Designing a minibinder for a DUF2203 family protein

A binder at this site must cover greasy side chains without stranding the charged ones around them. The target, a DUF2203 family protein from Candidatus Marinimicrobia, presents a mostly helical surface where phenylalanines and isoleucines lie among glutamates and lysines. The binder is a helical protein of 89 residues. All structures here are models, so every effect on binding is a prediction, not a measurement.

Target sequence: MNFPVKDKLFSVEEANTLLPEIRTILDEFKDRKQMFFELKEEIIELTEIVDSEEYRSEELSKKERIMRATSKEIENLFEEIAELGCVVKDIDNGLVDFISIFKGRKVFLCWKQGEDKVSWYHDMQTGFTGRKKINDPVEFKNILV

Starting binder, the first running best: MSIKLIFVEILLYPQAVDVIIPRYDFSEEEKEELRNFAKIALRVMLMFLNDKQKEKFEELDKKYKEAVEEGDYDKMEELFEEMKKVLDR

This is the structural model for those sequences.
């Protein structure tokens, strides 16, 4: 279901360095998601509306091939994100987490598309709604407690 | 019945492929093709869900499998529509 996330820890600076590439990947996710669901609707409509069985069968084959290609592109985008080592939590809202260490425990650095930089973190169990402001970025992934 | 028309049923209910396939007289090669298509479609649709939506789908999927085992067709239909709502957009 989910692609394996690379086991990589991030400082705040390291996470911020990746944001331009992550923004591009997230935008491509949204475009390919739209294509996937538009194709799904077209396939459904084609079986319900078009009277010519020969035309319908030819068009269904064409659209199926495009859907398989689009699905592969989406899987490749997930692989690109996994290779960066971050975790996409919500494509629609553009939520991305980065594994880090804060005061000796694992946490998620938290970024939402539209935010200028990584400015929040949360415990592994609390998620986006429980995120807290980062006061001192050097406390994340560094050896200081 | 054309295998192409079954693709529509699989797109609507990809999680139910193992219930859909036995309704028809398919060759083993055709069954494998349909299972692969359903697997791709479901995997992609699940990739778009956030954690809460995935938990909802998993809960519904468990109830659906129980309803299939019990032969409760009314419950299966209700759960189909709920799962469709989670997967669709």
């Amino acid at each position: 279901m989910n692609f394996p996330v690379k086991d990589k820890l991030f400082s705040v600076e390291e996470a911020n360095t990746l944001l331009p590439e992550i923004r591009t990947i997230l935008d491509e996710f949204k475009d390919r998601k739209q294509m996937f669901f538009e194709l799904k609707e077209e396939i459904i409509e084609l079986t319900e509306i078009v009277d010519s069985e020969e035309y319908r069968s030819e068009e269904l084959s064409k659209k199926e091939r495009i859907m398989r290609a689009t699905s592969k592109e989406i899987e490749n985008l997930f692989e690109e994100i996994a290779e960066l080592g971050c975790v996409v939590k919500d494509i629609d809202n553009g939520l991305v987490d980065f594994i880090s260490i804060f005061k000796g425990r694992k946490v998620f650095l938290c970024w939402k598309q539209g935010e200028d930089k990584v400015s929040w973190y949360h415990d592994m169990q609390t998620g986006f709604t429980g995120r807290k402001k980062i006061n001192d970025p050097v406390e994340f992934k560094n050896i200081l407690v | 019945m054309s295998i192409k028309l079954i693709f529509v049923e699989i797109l609507l209910y990809p999680q139910a492929v193992d219930v859909i396939i036995p309704r028809y007289d398919f060759s083993e090669e055709e069954k494998e093709e349909l299972r692969n298509f359903a697997k791709i479609a479901l995997r992609v649709m699940l990739m778009f869900l956030n954690d809460k939506q995935k938990e909802k789908f998993e809960e519904l999927d468990k109830k659906y499998k129980e309803a299939v085992e019990e032969g409760d067709y009314d419950k299966m239909e209700e759960l189909f529509e709920e799962m469709k709502k989670v997967l669709d957009r």

Mutations always refer to the binder, and target residues are identified as such.

1. The combination K4T, F7E and R43M is predicted to destabilize the complex. Originally, K4 and F7 in helix 1 graze target S57 and L60 and rest on target E64, respectively, while R43 in helix 3 forms a salt bridge with target E75. A glutamate near E64 might be repelled, but the mutant has no reliable pose in which to check this. The starting design stays.

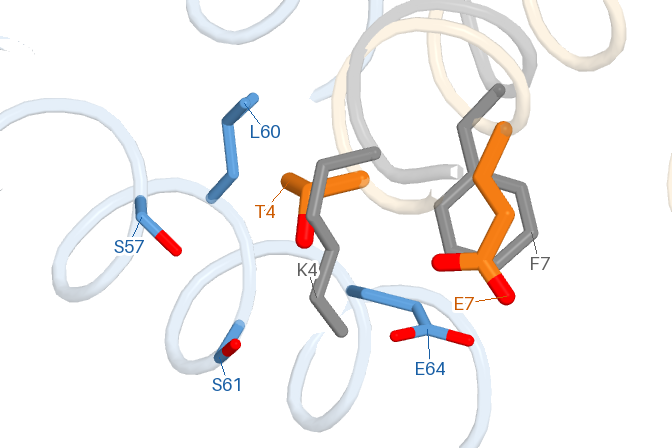
K4T and F7E laid onto the earlier pose near target S57, L60 and E64, with old side chains gray, new ones orange and target residues blue. Only one of the repeated predictions is pictured each time, with dashes for its possible hydrogen bonds; only those that persist from model to model count as bonds in the text.

2. The V8L, M47A mutant looks like a worse binder than the running best in the model. V8 lies against target I44 and T47, and M47, in helix 3, against target F3, E75 and F78. Alanine would give up much of that nonpolar contact, although the uncertain placement of the mutant leaves the cause open. Neither mutation is kept.

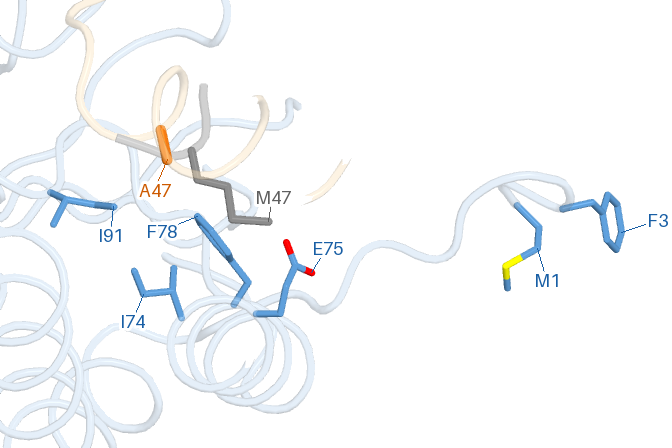
M47A with target F3, I74, E75 and F78.

3. For K4R, V8L and D88L together, the predicted effect on binding is unfavorable. Removing D88 from helix 5 should relieve its repulsion with target E41, yet the mutant cannot be positioned with confidence and is dropped. V8L recurs here, which makes it a suspect without isolating it.

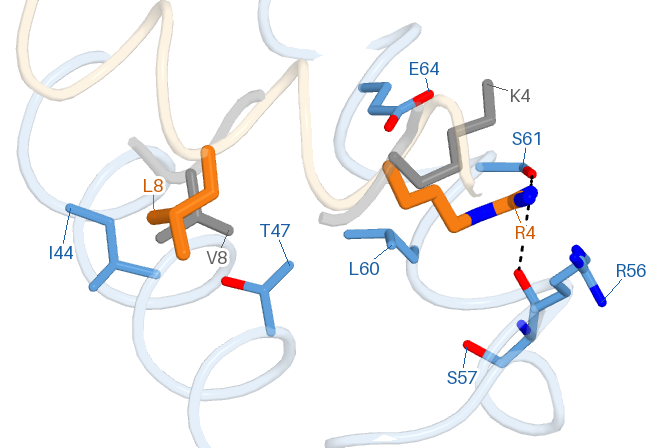
K4R and V8L with target I44, T47, S57 and L60.

4. Combining K4Q, L5N and R43Y is expected to destabilize the complex. The mutations put a polar amide where L5 meets target T47 and remove the charge that pairs with target E75. With no dependable pose to separate these effects, the starting design remains the running best.

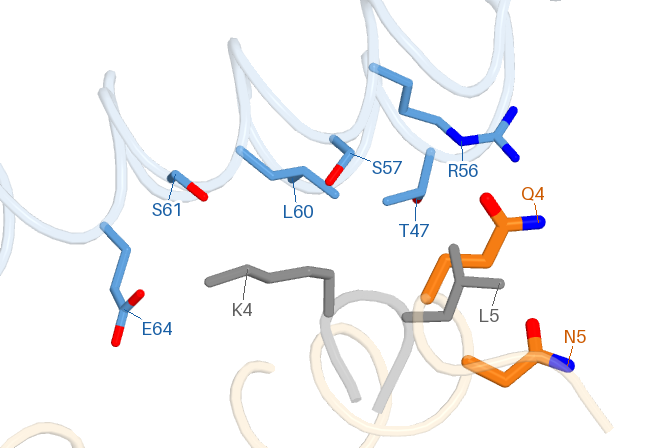
K4Q and L5N laid onto the earlier pose, near target T47, S57 and L60.

5. The F7R, M47I mutant is modeled as a better binder than the running best, and replaces it. I47 keeps the contacts with target E75 and F78 and exchanges target F3 for I74, while R7 leaves target E64 and finds no steady partner. The binder shifts, bringing V8 onto target L60 and L12 onto target K40. Branched, nonpolar isoleucine plausibly suits the I74 and F78 patch, but either mutation could drive the gain.

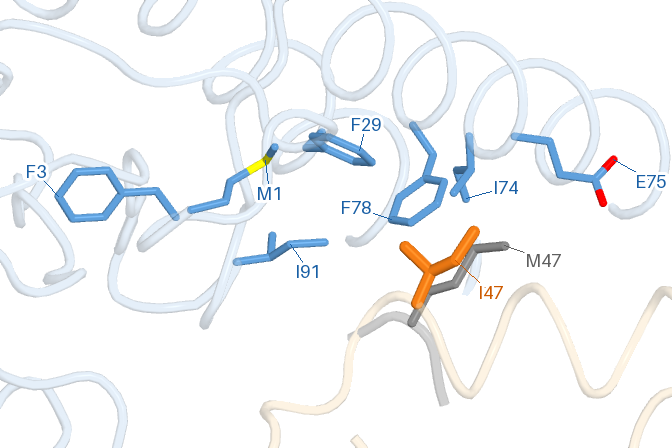
M47I with target F3, I74, E75 and F78.

6. The computed effect of K39L with I47F is strongly unfavorable, and both are discarded. Position 39, in helix 3, has no steady target contact in either form. F47 touches the same target residues as I47, but V44 loses target E75, and loop residue N50 loses its hydrogen bond to target D90. The larger ring may displace its neighbors, though K39L could also contribute.

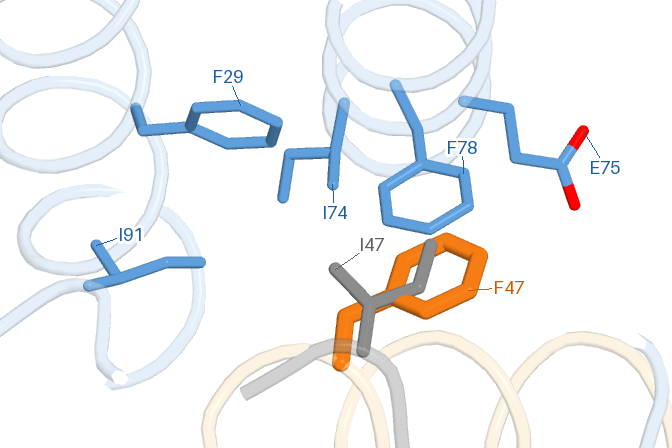
I47F with target I74, E75 and F78.

7. R89N is predicted to leave the stability of the complex about the same. The terminal arginine forms a salt bridge with target D92 but sits near the like charge of target K33. Asparagine gives up both interactions and hydrogen-bonds to K33, apparently an even trade. R89 stays.

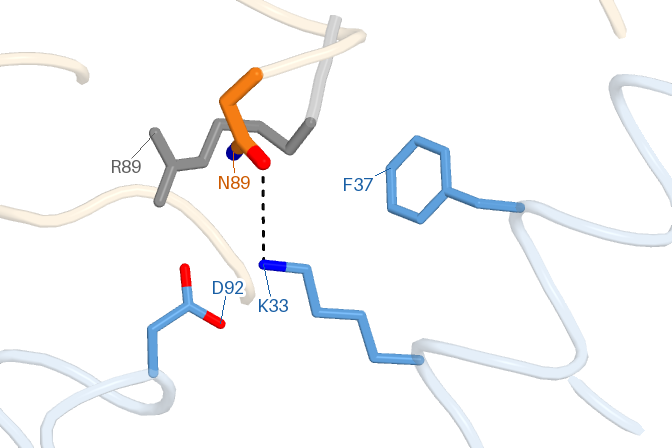
R89N with target K33, F37 and D92.

8. The I47V, L87I mutant looks, by prediction, like a far worse binder than the running best. The shorter V47 touches target F3 and F78 but no longer reaches I74 or E75. F48 also loses target F37, and N50 its hydrogen bond to target D90. Since position 87 in helix 5 only brushes the target before and after, an underfilled site at 47 is the likelier explanation. Neither mutation is retained.

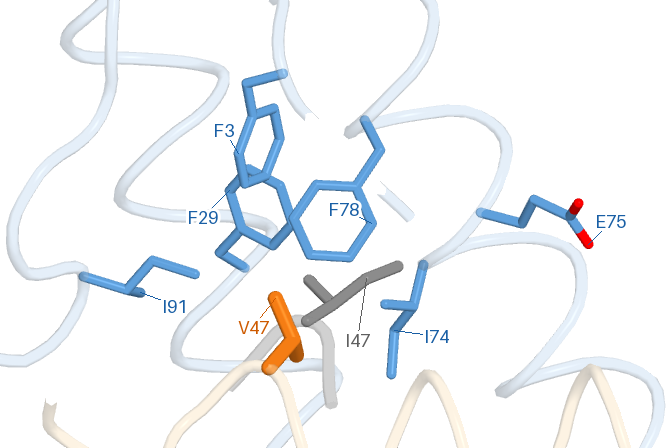
I47V with target F3, I74, E75 and F78.

9. Together, L5Y, V8R and V44A have an unfavorable predicted effect on binding and are not adopted. In a shifted pose, R8 and R7 form salt bridges with target E48 and E64, respectively. However, Y5 makes only glancing contact, and A44 in helix 3 keeps target F36 and S71 while losing I74 and E75. The new ion pairs may not repay the lost packing.

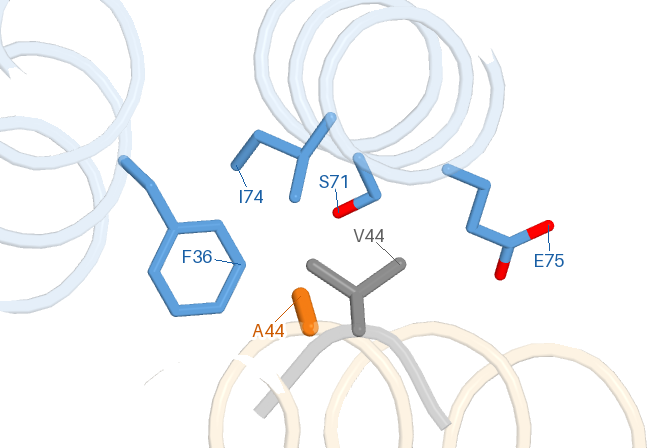
V44A with target F36, S71, I74 and E75.

10. V8G is predicted to stabilize the complex, and gives the new running best. Valine's contacts with target L60 and E64 disappear and the pose shifts. The backbones of binder K4, I6 and G8 now hydrogen-bond to those of target V50, E48 and L46, respectively. Glycine's flexibility and lack of a side chain probably allow the main chains to approach this closely.

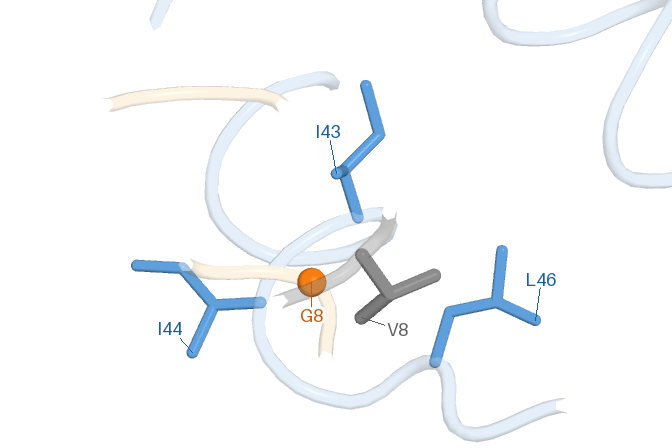
V8G with target I43, I44 and L46, the old binder laid onto the new pose.

11. The S2E, R7S mutant is modeled as a far worse binder than the running best, and is set aside. S2, in the N-terminal loop, loses its backbone hydrogen bond to target S52, and those from positions 4, 6 and 8 vanish as the binder moves. Binder D25 ends up near the like charge of target E53. Adding an acid and removing a base may be costly beside this glutamate-rich stretch, but the two are not tested apart.

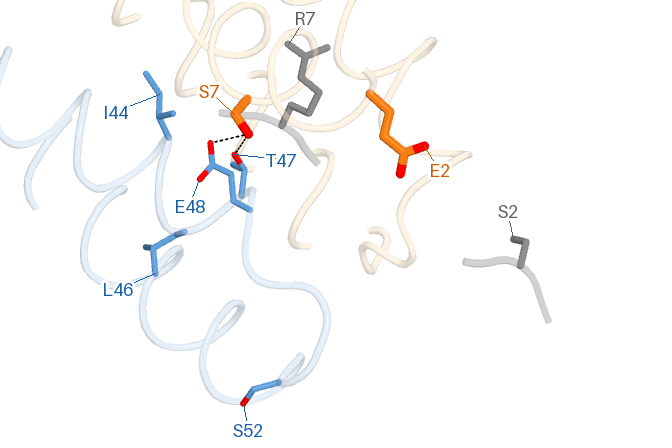
R7S and S2E with target I44, L46, T47, E48 and S52.

12. The computed effect of L12K, F37L and I40M is favorable, and all three are carried forward. K12 in helix 1 gives up leucine's contacts with target K40 and I43, keeps I44 and adds a salt bridge to target E48. In helix 3, L37 retains target E64 but not M67 or R68, and M40 moves from target R68 to F36 and S71. As the pose shifts, the backbone hydrogen bonds from positions 4, 6 and 8 are lost and R7 pairs with target E64. Better charge matching and new packing may both help, though no mutation can be credited alone.

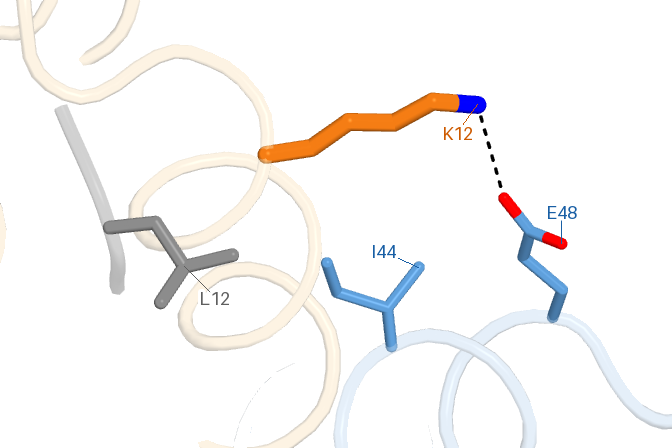
L12K with target I44 and E48, the old binder laid onto the new pose.

13. The set L5I, R43K and N50I leaves the modeled complex about as stable as before. K43 preserves the salt bridge to target E75, and I50 still rests on target D90. I5 loosens its hold on target T47 and loses E53, while binder D51 parts from target K89. M40 gains target R68, perhaps offsetting these losses. The running best stands.

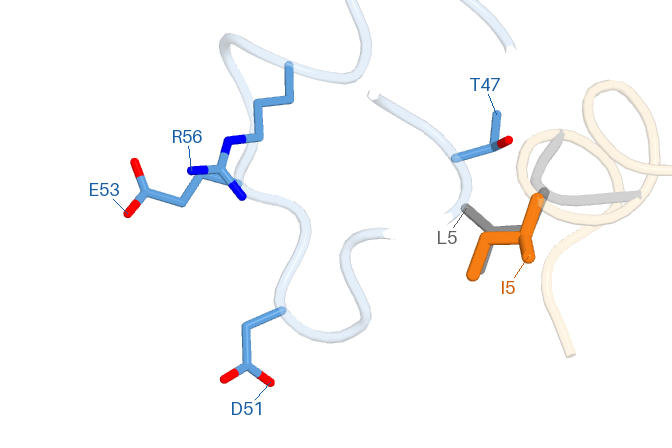
L5I with target T47 and E53.

14. The M45F mutant is predicted to be neither a better nor a worse binder than the running best. Phenylalanine at this helix 3 position keeps methionine's contacts with target F37 and K40 and adds target F36. The site seems to accept either large nonpolar side chain, and M45 stays.

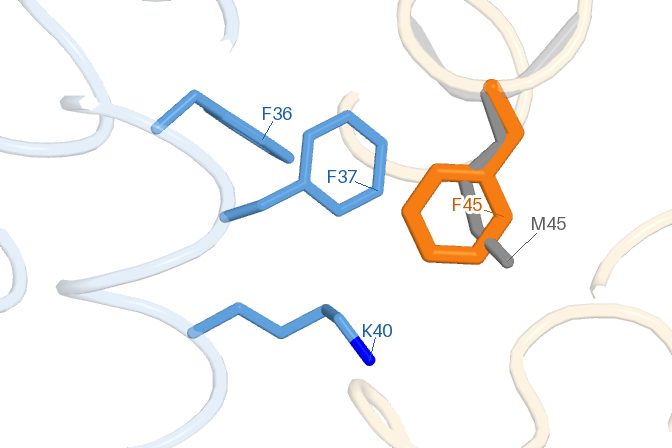
M45F with target F36, F37 and K40.

15. K4I with R89N has essentially no computed effect on binding. I4 trades lysine's hydrogen bond to target S57 for wider packing on target T47, S57 and L60, plausibly a fair exchange. Position 89 goes from grazing target D92 to having no steady contact. Neither mutation is kept.

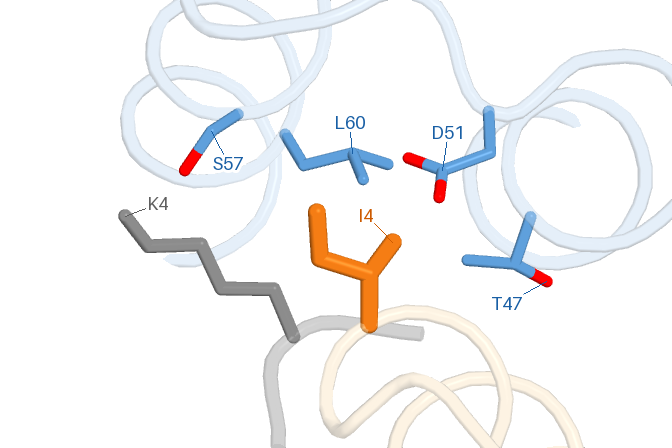
K4I with target T47, S57 and L60.

16. R43N is expected to leave the stability of the complex unchanged. The salt bridge to target E75 dwindles to a faint contact, while binder N36 gains a hydrogen bond to target R68. Either the bridge contributes little or the new bond compensates. R43 stays.

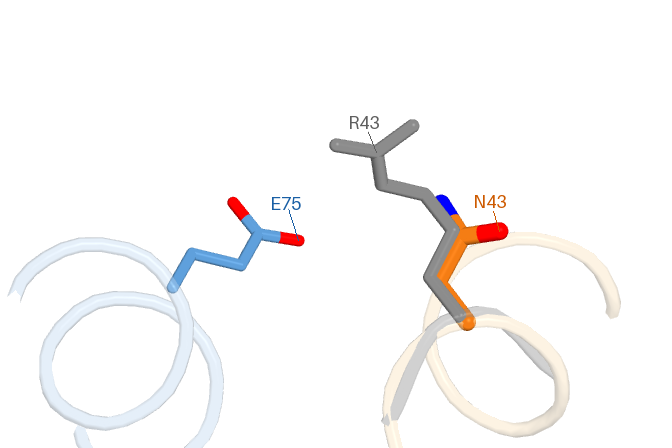
R43N with target E75.

The best design overall is mutant 12, which carries F7R, V8G, L12K, F37L, I40M and M47I. It has a confidently modeled interface and is predicted to bind far better than the starting design.

Final binder: MSIKLIRGEILKYPQAVDVIIPRYDFSEEEKEELRNLAKMALRVMLIFLNDKQKEKFEELDKKYKEAVEEGDYDKMEELFEEMKKVLDR

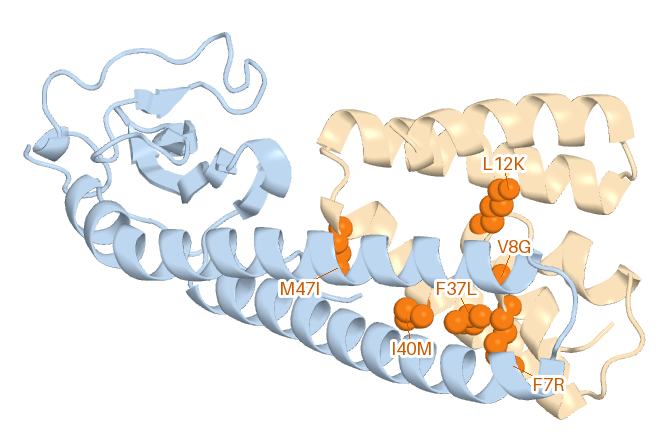
The final complex, with the target pale blue, the binder pale orange and side chains that differ from the start as orange spheres.

The predictions favor a nonpolar core supplied by binder helix 3. M40 and V44 cover target F36 and S71, methionine or phenylalanine at 45 covers target F37 and K40, and I47 meets target I74 and F78. Binder F48, never varied, lies against target F29, K33, F37, I74 and I91. In helix 1, the favored design has glycine at 8, L11 against target I43, I44 and M67, and basic residues at 7 and 12 facing target E64 and E48. Positions 4, 43 and 89 appear more tolerant.

The models argue against alanine, valine or phenylalanine at 47, alanine at 44, larger side chains at 8, and acidic replacements near the binder's N-terminus. Each of these cautions comes from mutants with several changes, so it is an inference about the individual position.